# Tuning a nanobody against an AsnC family regulator

The target is an AsnC family transcriptional regulator from Rhodobacterales, possibly a single domain of the full protein. The binder is a 123-residue nanobody.

Target sequence: MRCVFVQFRCHPGKTYEVADEIYDREVVSELYSTSGDYDLMAKIYIPEDEDVGHWLSGKLFDIPGISRTLTTMTFKAF

Starting nanobody: QVQLVESGGGLVQAGGSLRLSCAASGATSSILLTTWFRQAPGKEREFVAAVSGSGRRTTYLPSVKGRFTISRDNAKNTVYLQMSSLKPEDTAVYYCGGSSRIEARDEDGYDYWGQGTQVTVSS

Predicted structure:
């Protein structure tokens, strides 16, 4: 399993609905509200043989109310 | 900062009803989950019911399911616990907790707490 972090920027007034839908997809290990340019932060484990971009698009990025995402790949836990 | 204030507690006979309120103020948009806990004397805080920020997702302690209803009014930044068919074992201080996490069952997962409101159910 590969660990990635995804931040979501939501359309105004949509953050709660987007958070509930992300959680309902049953693909995140943790999901938080955050301050700054993004509204939500997800910790996600992806199978190592999957294309990260296709996997995320197929699982999460079609959710209505998302305006922007930022995916941060990880390489090694210290 | 977020402040949470509980109200609506009191003394009620067994079989009676009460509605608790948890009013939130401050940076309330950071709260994805609001939860009622209760604590009887000499016992640990016990999860009672949780509601998501949208109000769509609710979760209940099995022993209160069907008797208690959690809801929220986002216009008032207030979460309610409607308690019905009250029993003496429901006697406790009820606390409202707020979390930036989408899901949390243990008190360690909550960032904000109210001061509590006493509920006493007489036989």
């Amino acid at each position: 399993m590969r660990c990635v972090f995804v931040q979501f920027r939501c359309h105004p007034g949509k953050t709660y609905e987007v958070a509930d839908e992300i959680y309902d997809r049953e693909v995140v290990s943790e999901l938080y509200s955050t301050s700054g340019d993004y509204d939500l932060m997800a910790k996600i484990y992806i199978p190592e043989d999957e294309d990260v971009g296709h996997w995320l698009s197929g699982k999460l990025f079609d959710i209505p109310g998302i305006s922007r995402t930022l995916t941060t790949m990880t390489f090694k836990a210290f | 900062q977020v402040q949470l204030v509980e109200s609506g507690g009191g003394l009620v006979q067994a079989g009676g009803s009460l509605r608790l309120s948890c009013a939130a103020s401050g940076a309330t948009s950071s709260i994805l989950l609001t939860t009622w806990f209760r604590q009887a004397p000499g016992k640990e805080r016990e999860f009672v019911a949780a509601v998501s920020g949208s109000g769509r997702r609710t979760t209940y302690l099995p022993s209160v399911k069907g008797r208690f209803t959690i809801s929220r009014d986002n216009a008032k930044n207030t979460v309610y616990l409607q308690m019905s068919s009250l029993k003496p074992e429901d006697t406790a201080v009820y606390y409202c907790g707020g979390s930036s996490r989408i899901e949390a069952r243990d008190e360690d997962g909550y960032d904000y707490w109210g001061q509590g409101t006493q509920v006493t159910v007489s036989s």

The site combines helical target residues (Y16, E17, A19, D20, Y23, D24) with strand residues (L31, Y32, S33, L40), placing acidic side chains beside a largely hydrophobic patch. Numbering is sequential along each chain, not by an antibody scheme.

All structures and outcomes here are computed, not measured. Each step changes binder residues in the current lead, initially the starting nanobody, and is compared with that lead.

## Step 1

S29→T + S30→D in CDR1, with S54→G + R56→T in CDR2, gives a large predicted loss. Binder S54 originally hydrogen-bonds to target D20, and R56 forms salt bridges with target E21 and D24. The variant has no reliable pose. Removing these partners for the acidic helix may contribute, but no change is isolated.

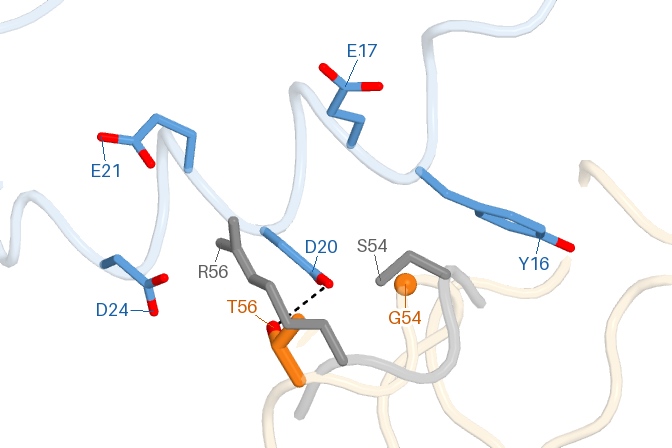
R56→T and S54→G near target Y16, D20, E21 and D24, with old side chains gray, new ones orange and target residues blue. The close-ups each come from a single predicted structure, whose polar contacts are dashed; some don't hold up in repeat predictions, and the text doesn't count them.

## Step 2

S29→Y + R56→Y + R57→K + R101→Q also brings a large predicted loss. In the lead, binder R56 and R57 pair with helix acids, and R101 in CDR3 rests on target Y32. Only lysine keeps a positive charge at these positions, which may be too little, though the uncertain placement prevents a firm explanation.

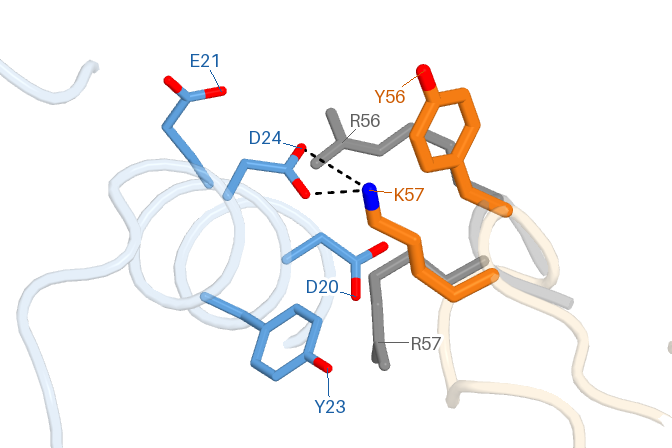
R57→K and R56→Y beside target D20, E21, Y23 and D24.

## Step 3

R57→Q alone produces a large predicted loss. This CDR2 arginine lies against target D20 and Y23 and forms a salt bridge with D20. Glutamine is polar but shorter and neutral, and no dependable complex emerges, suggesting that charge or reach matters here.

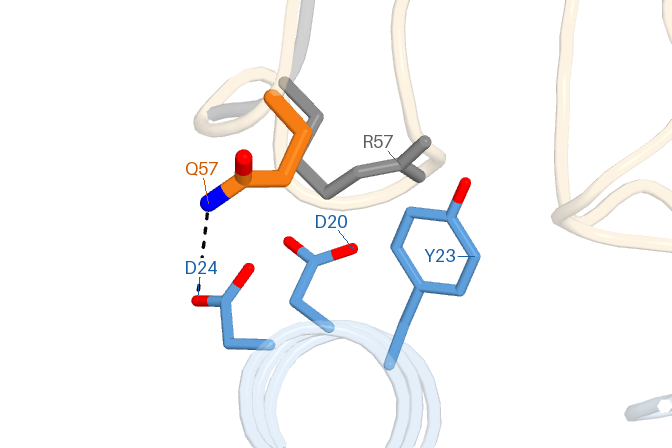
R57→Q with target D20, Y23 and D24.

## Step 4

For R101→F + E103→F in CDR3, the predicted loss is large. The original side chains contact target Y32 and Y23, respectively. Phenylalanines could in principle pack against those tyrosines, but the model cannot place this binder confidently, leaving the cause open.

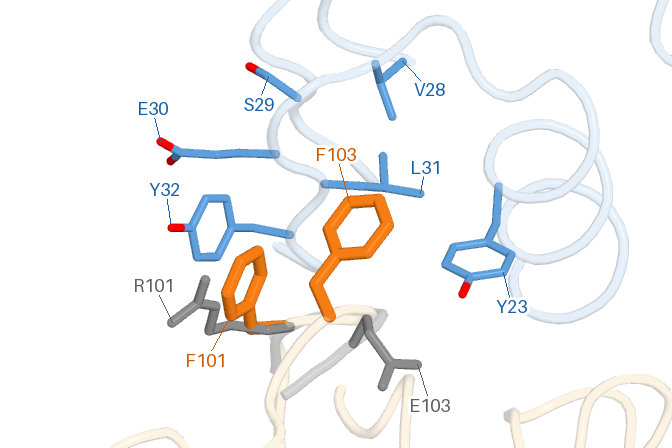
R101→F and E103→F near target Y23, L31 and Y32.

## Step 5

S52→R in CDR2 gives a predicted gain and becomes the current lead. Serine offers one hydrogen bond to target D20, whereas the long, positive arginine forms salt bridges with both D20 and D24, a helical turn apart. That pairing apparently outweighs binder R56 losing its bridge to D24 and R57 leaving target Y23. In this lead, R57 pairs with D24.

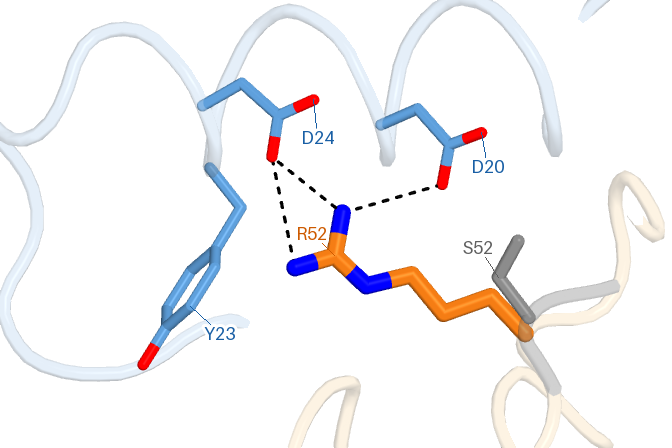
S52→R alongside target D20, Y23 and D24.

## Step 6

T28→F in CDR1 leaves predicted binding essentially unchanged, so the lead stays. A backbone hydrogen bond to target Y16 gives way to a glancing contact, while binder framework residue R72 gains a hydrogen bond to that tyrosine. The two may offset each other.

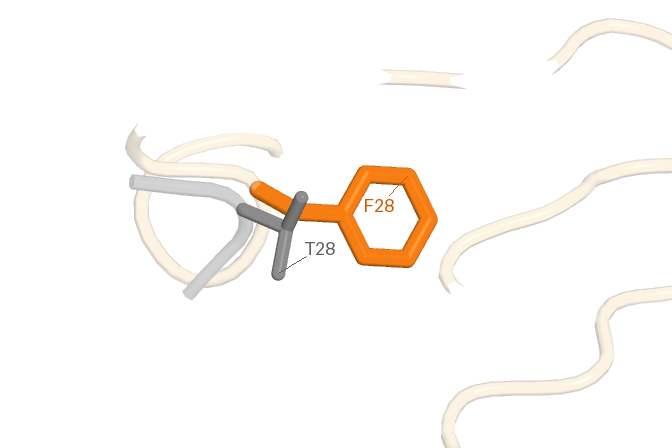
T28→F, with no target residue near enough to draw.

## Step 7

With I102→F in CDR3 comes a large predicted loss. Phenylalanine keeps isoleucine's packing against target A19, Y23 and L31 and its backbone bond to L31, and also reaches D20. However, binder R52 loses both salt bridges. The bulkier ring probably crowds it out, and new helix contacts from binder S54, R56 and R57 do not compensate.

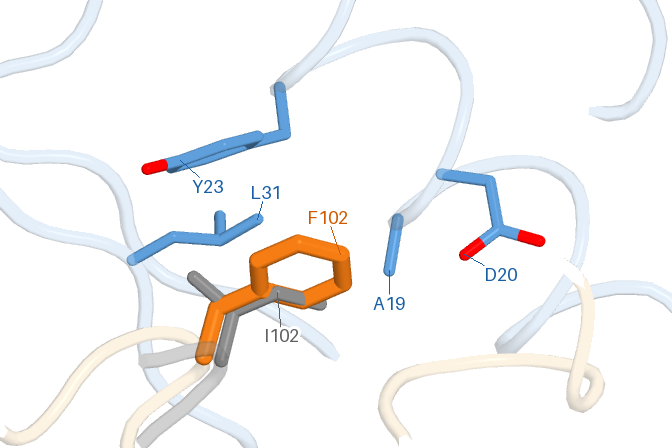
I102→F among target A19, D20, Y23 and L31.

## Step 8

G53→K in CDR2 results in a large predicted loss. The glycine only grazes target Y16, and the lysine variant finds no convincing pose. The loop may need glycine's small size or backbone flexibility, although the contacts cannot establish this.

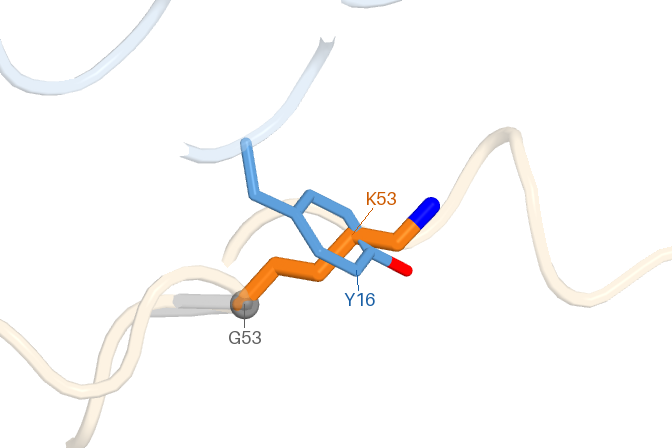
G53→K near target Y16, overlaid on the earlier design's pose.

## Step 9

R52→H carries a large predicted loss. Histidine is shorter than arginine and mostly uncharged at neutral pH, so it is unlikely to bridge target D20 and D24. Its actual contacts remain unresolved.

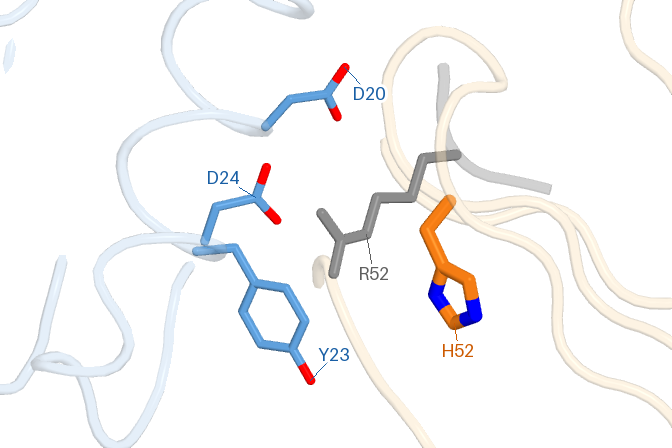
R52→H facing target D20, Y23 and D24.

## Step 10

L32→S + R52→L + G53→L + S54→F yields a large predicted loss. In the lead, CDR1 residue L32 packs against target Y16, Y32, S33 and L40, while R52 and S54 bind target D20. The changes shrink a hydrophobic anchor and offer nonpolar groups to an acid. Either could explain the lack of a credible pose.

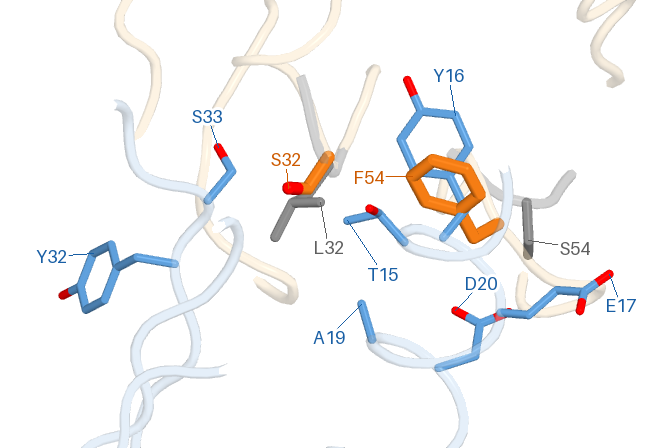
L32→S and S54→F near target Y16, D20, Y32 and S33, superimposed on the earlier pose.

## Step 11

The outcome of R52→S + G53→S + R57→I + I102→F is a large predicted loss. Both arginines that pair with target D24 disappear, and the phenylalanine from step 7 returns. The binder's position becomes uncertain, and the individual effects cannot be separated.

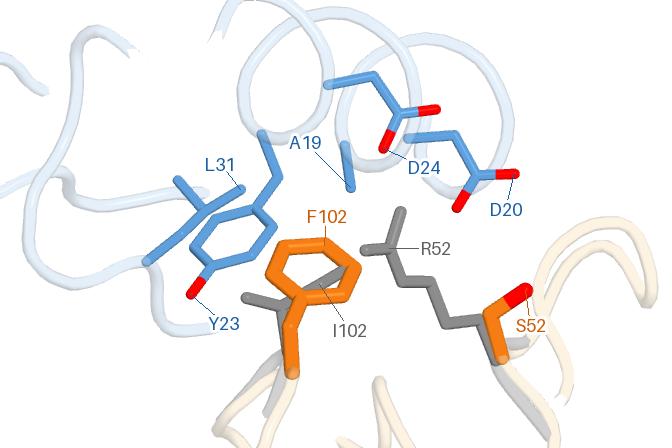
I102→F and R52→S near target A19, D20, Y23 and D24, laid onto the earlier pose.

## Step 12

R52→L by itself causes a large predicted loss. Leucine can form neither salt bridges nor side-chain hydrogen bonds with target D20 and D24. No trustworthy pose results, consistent with those acids needing a polar partner.

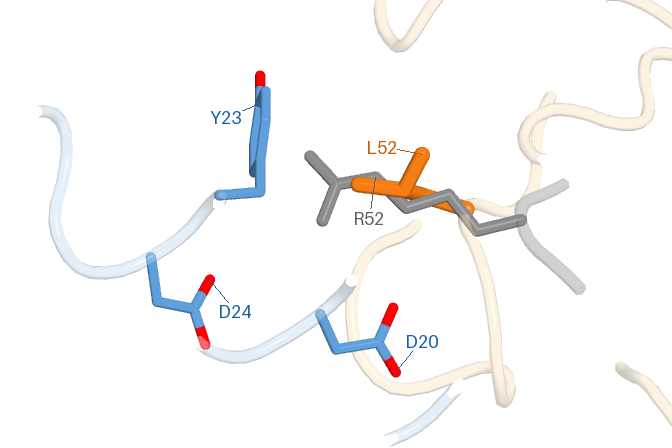
R52→L next to target D20, Y23 and D24.

## Step 13

L32→E + R57→G leads to a large predicted loss. It puts a negative charge where leucine packs between target Y16, Y32 and L40, and removes a salt bridge to target D24. Both seem unfavorable, but the complex is too uncertain to apportion the effect.

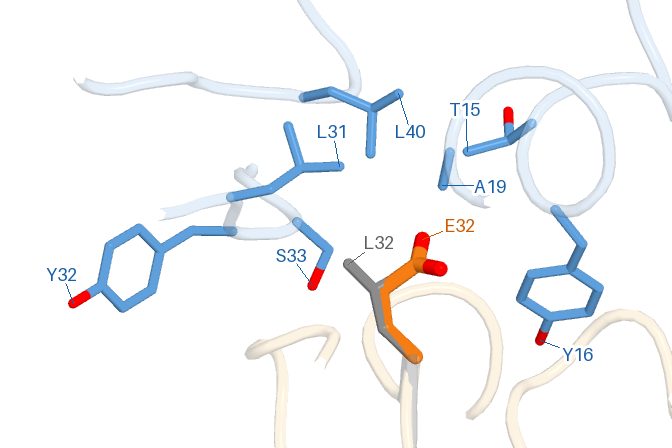
L32→E near target Y16, Y32, S33 and L40, placed on the earlier pose.

## Step 14

S29→F + S54→D + R57→N + I102→V registers a large predicted loss. Aspartate replaces a hydrogen-bond donor to target D20 and could repel it. Asparagine gives up the charge facing target D24, and valine offers less packing surface than isoleucine. Without a settled pose, these explanations stay tentative.

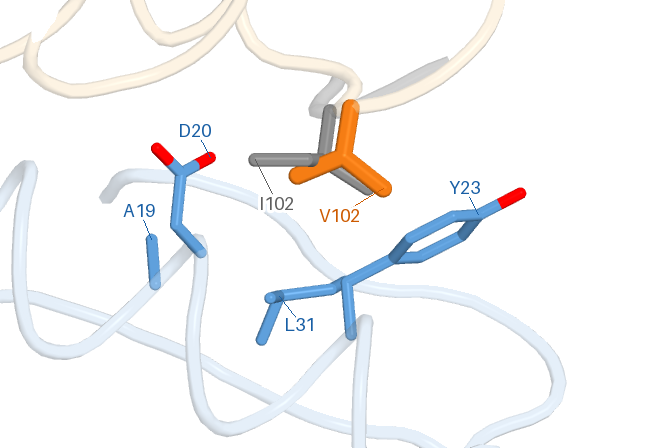
I102→V with target A19, D20, Y23 and L31.

## Step 15

S30→Q + I31→L in CDR1 delivers a predicted gain and is carried forward. Binder position 30 keeps its backbone hydrogen bond to target S33. Position 31 loses its backbone bond to target Y16 and now just brushes it. These contacts do not explain the improvement, and neither change is tested alone.

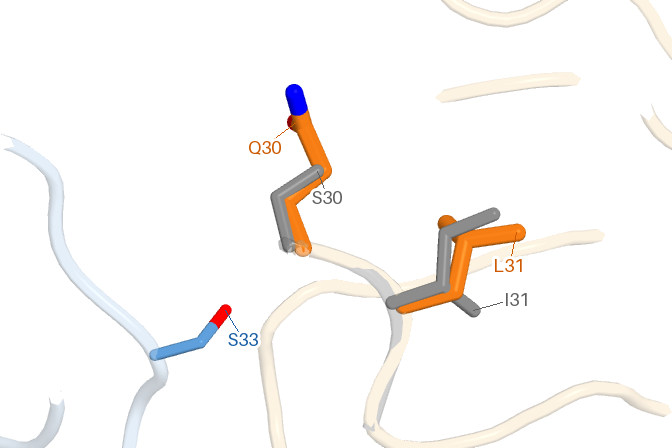
S30→Q and I31→L with target S33.

## Step 16

S29→F + Q30→S + R52→S + E103→W amounts to a large predicted loss. Binder positions 29, 30 and 103 keep their contacts with target Y16, S33 and Y23, respectively, and binder R57 regains Y23. At position 52, the salt bridges shrink to a hydrogen bond with target D20. This reverses step 5 and probably accounts for part of the loss.

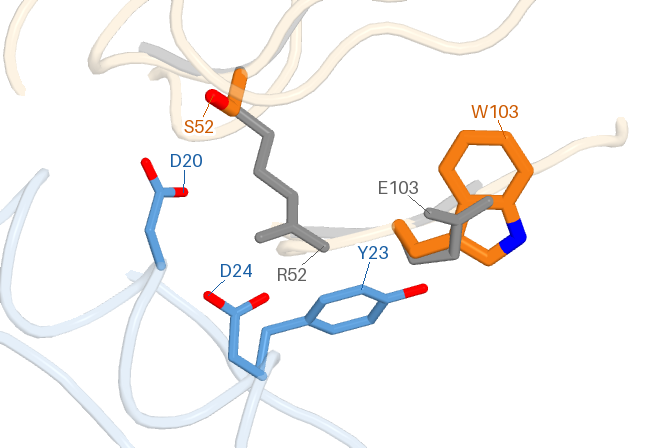
R52→S and E103→W around target D20, Y23 and D24.

## Step 17

R52→I shows a large predicted loss. Like leucine, isoleucine has no polar side-chain group to take over the bridges to target D20 and D24. That mismatch plausibly explains why the binder again cannot be placed reliably.

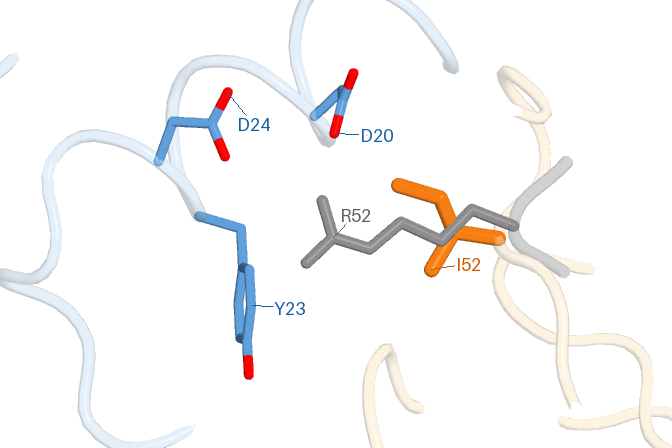
R52→I opposite target D20, Y23 and D24.

## Step 18

Q30→D + G53→S + R57→I + S100→R incurs a large predicted loss. Binder positions 30 and 100 retain their backbone bonds to target S33, and the new S53 packs against target Y16. I57 touches target D20 but cannot replace the salt bridge to D24. Losing that charge is a likely contributor, given step 3, though other changes may matter too.

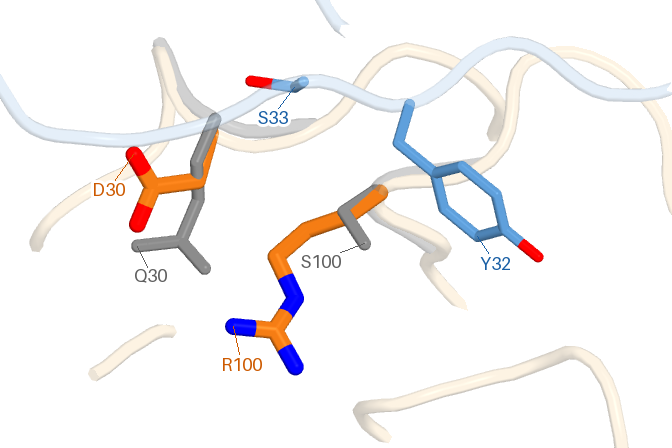
S100→R and Q30→D by target Y32 and S33.

## Step 19

T28→F + S100→R + R101→A + E103→Y earns a predicted gain and becomes the current lead. Binder R100 keeps its backbone pairing with target S33 and adds another hydrogen bond there. A101 still contacts target Y32, so a long side chain seems unnecessary, and Y103 presents an aromatic ring to target Y23. F28 only skims target Y16, but binder S29 and R72 gain hydrogen bonds to it. The gain belongs to the set, since T28→F alone is neutral in step 6.

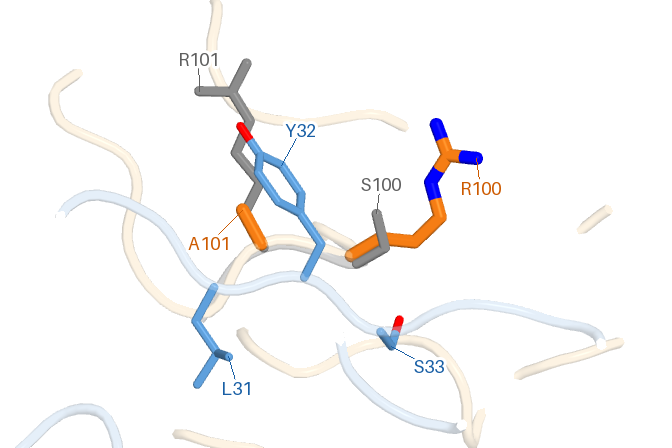
S100→R and R101→A along target L31, Y32 and S33.

## The final design

The best design comes from step 19 and shows a large predicted gain over the start, with a confidently modelled interface. It carries T28→F + S30→Q + I31→L + S52→R + S100→R + R101→A + E103→Y.

Final nanobody: QVQLVESGGGLVQAGGSLRLSCAASGAFSQLLLTTWFRQAPGKEREFVAAVRGSGRRTTYLPSVKGRFTISRDNAKNTVYLQMSSLKPEDTAVYYCGGSRAIYARDEDGYDYWGQGTQVTVSS

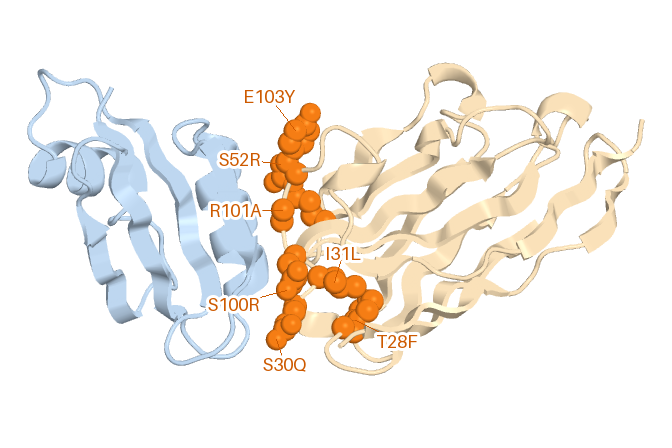
The final complex, with the target pale blue, the binder pale orange and side chains that differ from the start as orange spheres.

## What this target wants

The predictions favor positive, long-reaching side chains against target D20 and D24. Binder R52 bridges both and R57 supports D24, while the small, polar S54 hydrogen-bonds to D20. Every tested replacement of either arginine comes with a predicted loss.

Beside these charges, the models favor aliphatic packing: binder I102 against target A19, Y23 and L31, and binder L32 against target Y16, Y32 and L40, though this leucine is only ever changed alongside other residues. Backbone bonds from binder positions 30, 100 and 102 engage the target strand at S33 and L31. Alanine at binder position 101 and tyrosine at 103 suit target Y32 and Y23 within the final combination.

The predictions argue against nonpolar residues or histidine at binder position 52, losing arginine at 57, phenylalanine at 102, and lysine in place of G53. Added contacts appear to be a poor trade when they cost the salt bridges to the helix.